A phenylalanine on a helix of the target, a mycothiol acetyltransferase from Pseudonocardia, offered a greasy ring amid many charged side chains. Two helices of a 63-residue minibinder met over it.

The target sequence: MTTTVHRLGPDDWELAREVRLASIREELGADSAFLRELAAMEQAAWRGVLARHVRFAAQHDGRPIGTVCWRPSDEPDEGLLHGMWVCPTARGTGLAGRLVDAVVAVAGEHGRHRLSLKVEPGNARALAFYTRTGFRVVPGEGGAAALVVMTRDLRRP

The starting binder: MDEYKEIVKYFFPDASEKYIEKPLKIGIEDLKIRGDSSPREFARIANIMKDVVPYSDDDFFFR

Every structure and outcome here came from computational prediction, and none from an assay.

That phenylalanine was target F34, touched by binder I26, M49 and V52. Binder helix 1 lay by target K118 and L147, helix 2 followed target D31 to E37, and helix 3 crossed target E27 and L28. Each round made substitutions in the working design, the best binder so far.

## Round 1

Introducing M49→Q and F61→V brought a decline in predicted binding. In helix 3, glutamine still touched target F34, but valine in the tail lost the ring's contact with target M41. The smaller tail residue may have been the cost, though the two substitutions were not separated.

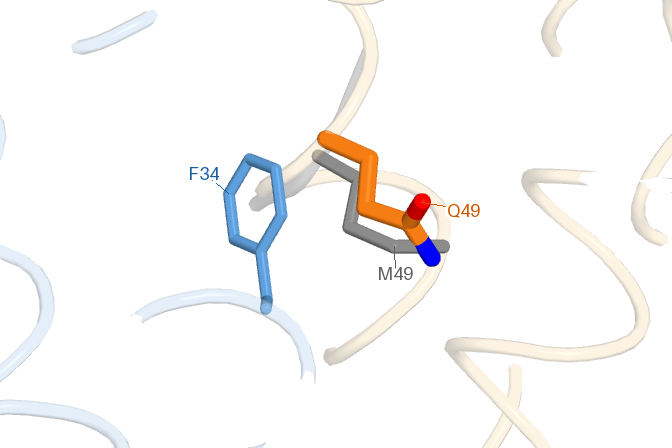
M49→Q beside target F34, with the old side chain gray, the new one orange and target residues blue. In every panel, a dashed line is a polar contact in that particular model; the text counts only contacts that most of the models share.

## Round 2

The I33→R, I48→K, F60→W variant was predicted to bind about as tightly as the working design. Lysine in helix 3 gained a salt bridge to target E27 but lost a backbone hydrogen bond to target R20. Arginine in helix 2 bonded to the target's D31 backbone while approaching its like-charged R36, and tryptophan in the tail found no lasting partner. Gains and losses may have cancelled.

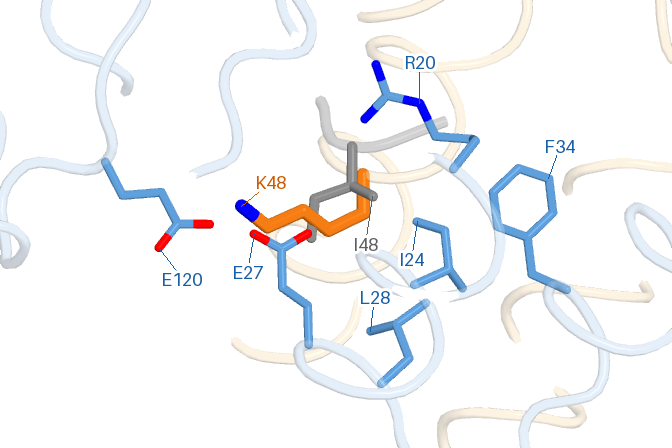
I48→K among target R20, E27 and L28.

## Round 3

Two substitutions were made, E6→R and R34→K, and the computed outcome was essentially no change. Position 6, in helix 1, only grazed target A144 with either charge. Lysine in helix 2 gave up arginine's hydrogen bond to the target's L28 backbone, apparently at little cost.

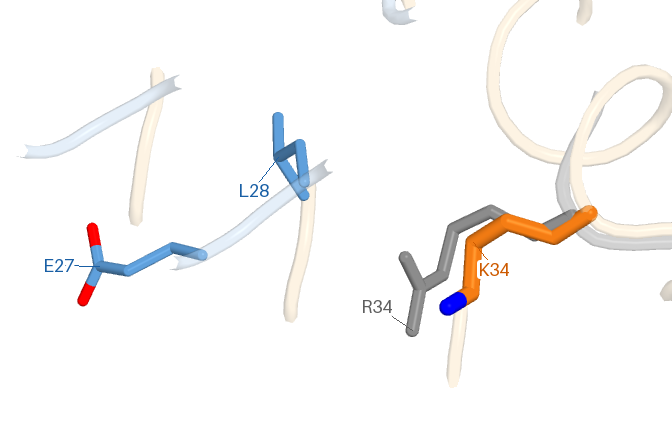
R34→K near target E27 and L28.

## Round 4

Next came E29→Y and N47→W, and modelled binding worsened. Tyrosine in helix 2 kept the contact with target A33. Tryptophan in helix 3 reached beyond target L147 to H82 and K118, while binder Y10 lost its hold on target E141 and G143. The bulky ring may have disturbed neighbouring packing.

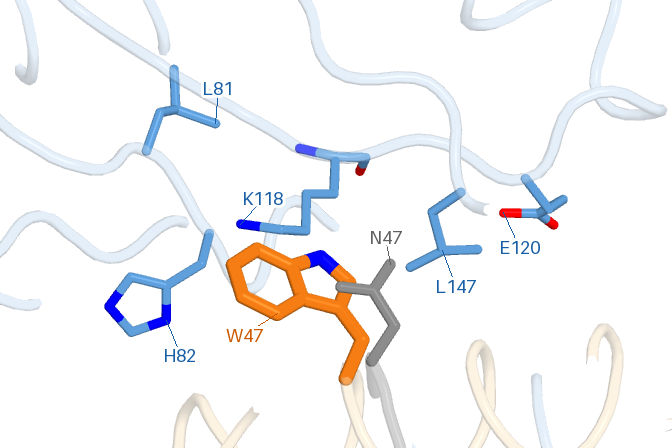
N47→W among target H82, K118 and L147.

## Round 5

Against the target, the E6→D, E29→Q form was predicted to perform on a par with the working design. Aspartate still merely brushed target A144, and glutamine rested on target A33 as glutamate had. That contact seemed not to need a charge.

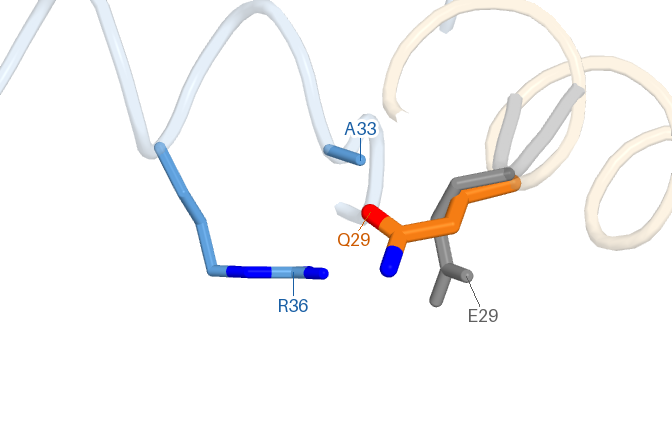
E29→Q beside target A33 and R36.

## Round 6

Introducing N47→Q and V52→T, both in helix 3, improved predicted binding, and both entered the working design. Glutamine, one carbon longer, kept target L147 and reached the target's K118 backbone with a hydrogen bond. Threonine kept target F34 and L38, exchanged target M41 for R20, and made a backbone hydrogen bond to target R55. A small polar residue plausibly suited this border between greasy and charged surfaces, though neither substitution was tested alone.

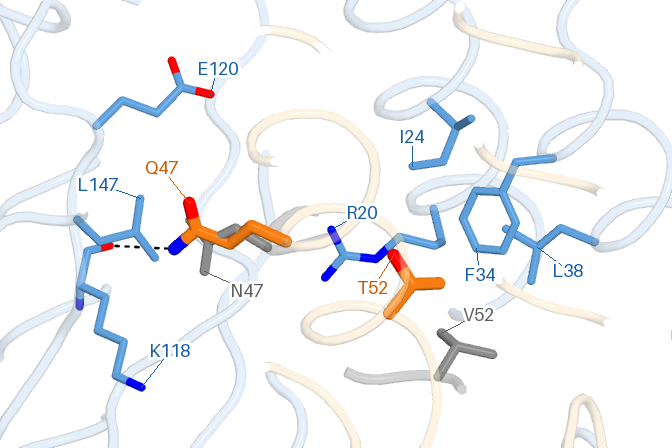
V52→T and N47→Q with target R20, F34, L38, K118 and L147.

## Round 7

The R44→Y, T52→E variant was expected to bind less tightly than the working design. Tyrosine in helix 3 bonded to target E27 itself, where arginine had held its backbone. Glutamate gained salt bridges to target R20 and R55 but lost target L38 and the backbone bond. Those bridges may not have repaid the cost of partly burying a charge.

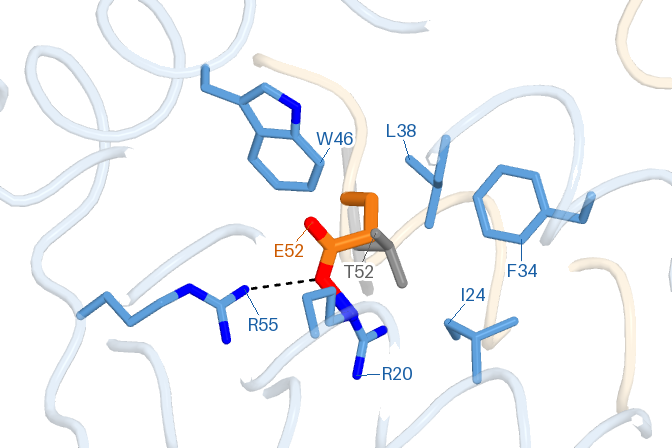
T52→E among target R20, F34, L38 and R55.

## Round 8

The binder received M49→Q and F60→D, with no real change in computed binding. Glutamine again preserved the contact with target F34, while aspartate in the tail let go of target M41. This hinted that F61→V had been the liability in round 1, although the background now differed.

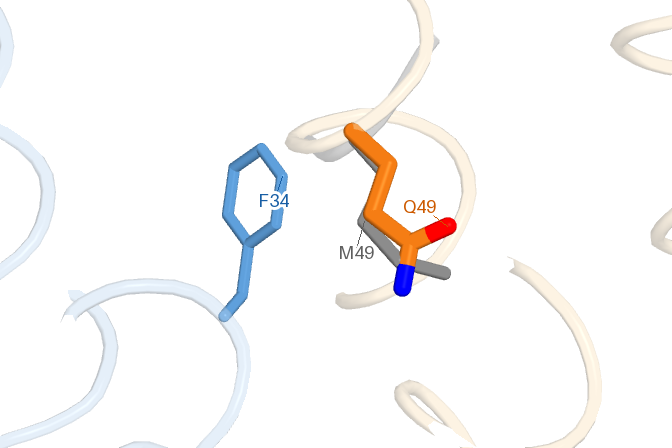
M49→Q against target F34.

## Round 9

With R34→A, R40→L and I48→L, predicted binding held. Alanine lost only glancing contacts, and in helix 3, L40 settled against target P121. Binder L48 traded target F34 for I24, and binder R44 gained a salt bridge to target E27. The new contacts brought no net benefit, so nothing was kept.

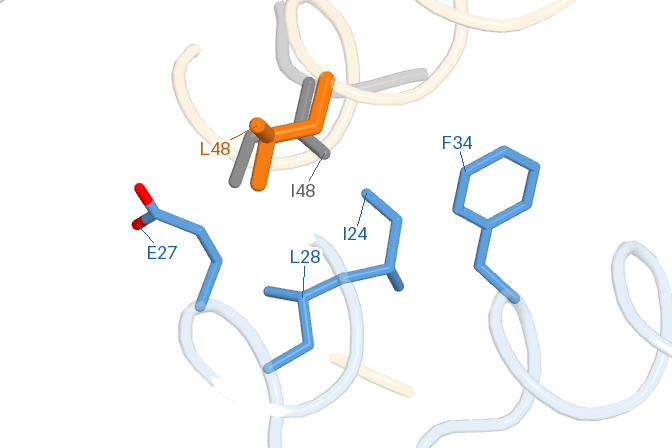
I48→L among target I24, E27, L28 and F34.

## Round 10

The Y19→S, I48→L, K50→A form performed better than the working design in the prediction, and took its place. Position 19, in helix 2, had no stable contact before or after. Leucine again reached target I24, and the bridge from binder R44 to target E27 reappeared. Alanine removed a positive charge on helix 3 near target R71. Since I48→L had brought no gain in round 9, relief of that repulsion was a plausible explanation, though not an isolated one.

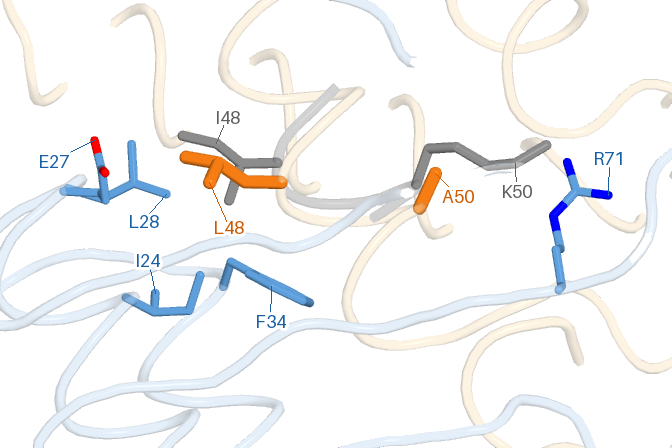
I48→L and K50→A with target I24, E27, L28 and R71.

## Round 11

Introducing E29→H, R44→H and F61→I lowered modelled binding. Binder position 29 lost a salt bridge it had by now formed with target R36, and position 44 lost its bridge to target E27 and its contact with target E120. In the tail, isoleucine touched target M41 instead of F34. Either the lost charge pairs or the lost ring could have been responsible.

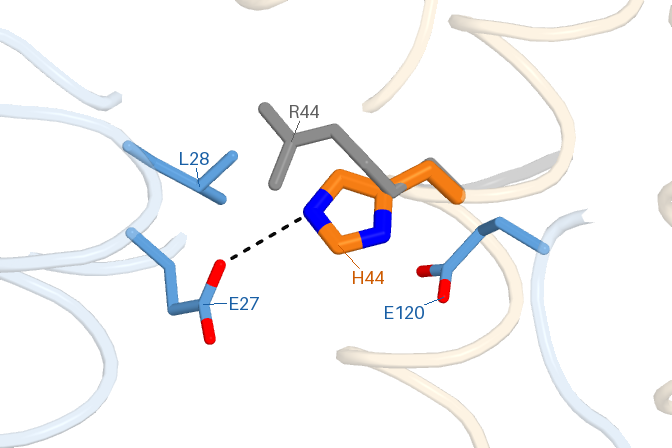
R44→H near target E27, L28 and E120.

## Round 12

The I26→F, D30→N, T52→I variant was predicted to bind far less tightly than the working design. In helix 2, phenylalanine lost target F34, and asparagine kept target S32 but dropped the hydrogen bonds to the target's A33 and F34 backbone. Aspartate suits the exposed amides at the start of a helix, so neutralising it was a likely cost. Isoleucine added contacts with target I24 and W46 without rescuing the combination.

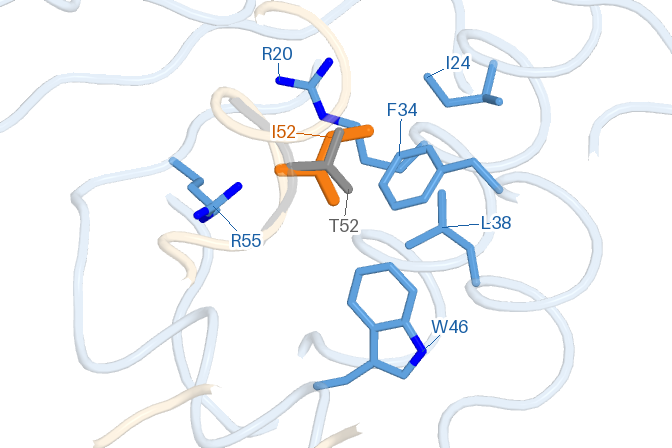
T52→I among target R20, I24, F34, L38 and W46.

## Round 13

Three side chains were shortened, F11→S, I33→A and V53→A, and the computed outcome was a decline. Helix 1 lost the ring against target A145 and L147, position 33 left target D31, and position 53, just past helix 3, left target F34. Lost hydrophobic packing probably mattered, but each position's share was unclear.

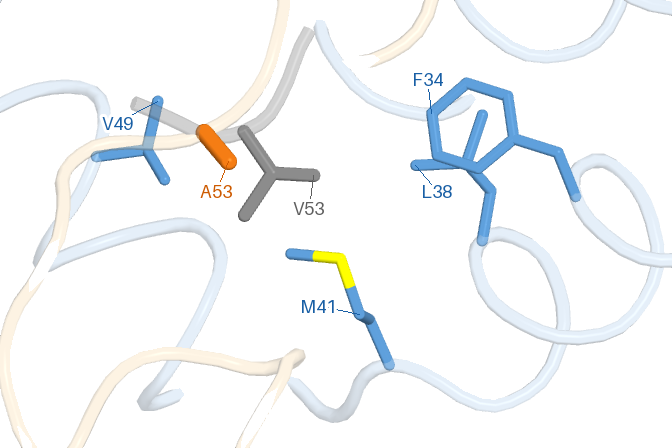
V53→A near target F34, L38, M41 and V49.

## Round 14

Then came I33→Y, L48→Y and Y55→D, and predicted binding worsened. Both tyrosines kept their predecessors' contacts, Y48 added a hydrogen bond to target E27, and the tail's aspartate gained one to target H53. However, binder V53 lost target F34, and binder P54 lost its backbone bond to target R52. Accommodating the new residues may have shifted the tail.

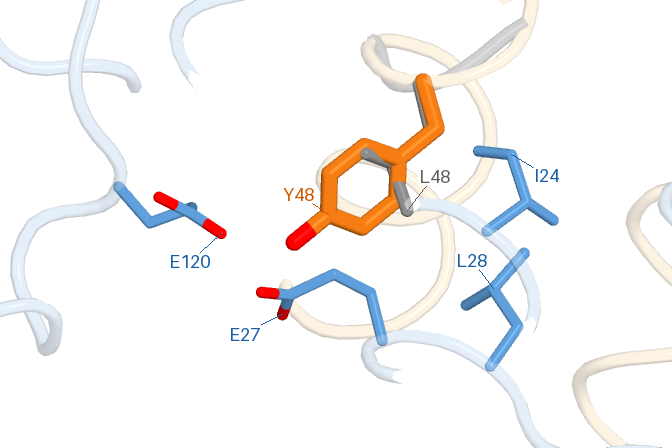
L48→Y among target I24, E27, L28 and E120.

## Round 15

Against the target, the Y10→E, I33→K form was modelled as roughly level with the working design. In helix 1, glutamate gave up target K118 but bonded to the target's A144 and A145 backbone, perhaps an even exchange. Lysine, like arginine earlier, bonded to the target's D31 backbone while sitting near its positive R36.

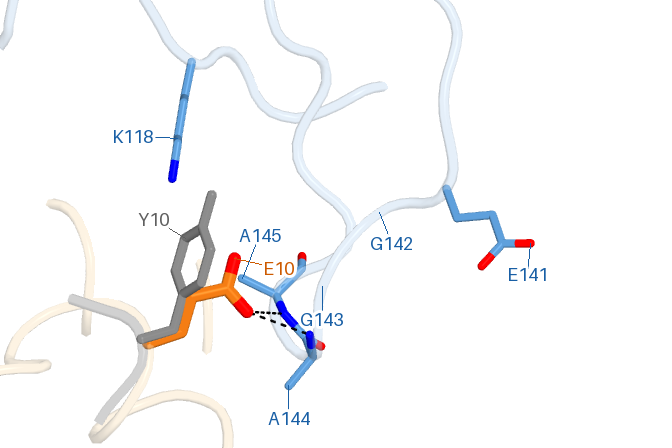
Y10→E beside target K118 and the loop from E141 to A145.

## Round 16

Introducing K22→I and D30→P gave a large decline in predicted binding. Isoleucine removed helix 2's salt bridge to target E37, and proline lost all of aspartate's contacts with target S32, A33 and F34. Binder I33 and R34 also lost contacts, consistent with proline distorting the helix.

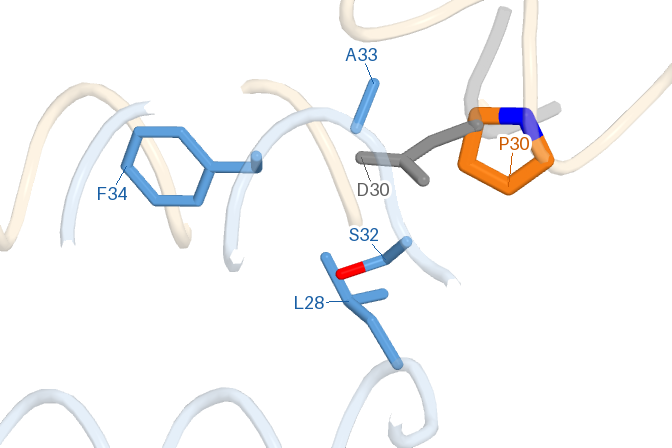
D30→P near target L28, S32, A33 and F34.

## The final design

The best design came from round 10 and carried Y19→S, N47→Q, I48→L, K50→A and V52→T. It was predicted to bind far better than the start, with a confidently modelled interface.

Its sequence: MDEYKEIVKYFFPDASEKSIEKPLKIGIEDLKIRGDSSPREFARIAQLMADTVPYSDDDFFFR

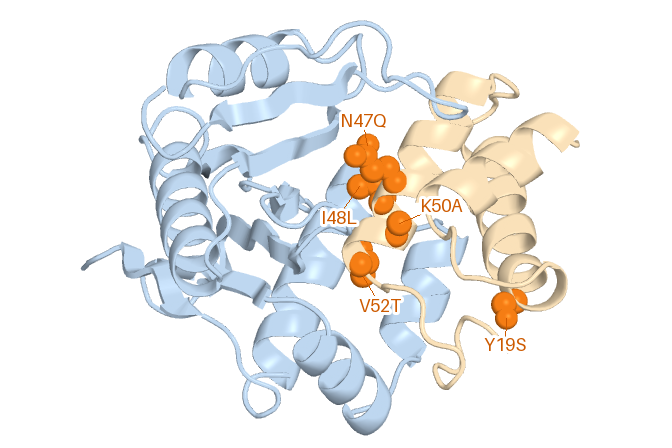
The final complex, with the target pale blue, the binder pale orange and side chains that differ from the start as orange spheres.

On helix 2, the predictions favored aspartate at position 30, facing the target's S32 to F34, supported by isoleucine at 26 and a lysine at 22 paired with target E37. Both large declines involved replacing D30, although always alongside other substitutions.

On helix 3, they favored arginine at 44 for target E27, glutamine at 47 for the target's K118 backbone, leucine at 48 against target I24 and L28, a small neutral residue at 50, and threonine at 52 between target R20 and F34. Hydrophobic binder residues completed the interface, with F11 on target L147, and V53 and F61 on target F34. Binder positions 6, 10, 34, 49 and 60 tolerated the alternatives tried.

The predictions disfavored combinations that trimmed those hydrophobic contacts, broke the salt bridges, put large rings at 47 or 48, or placed a charge at 52. Extra contacts alone did not reliably help when existing ones were lost.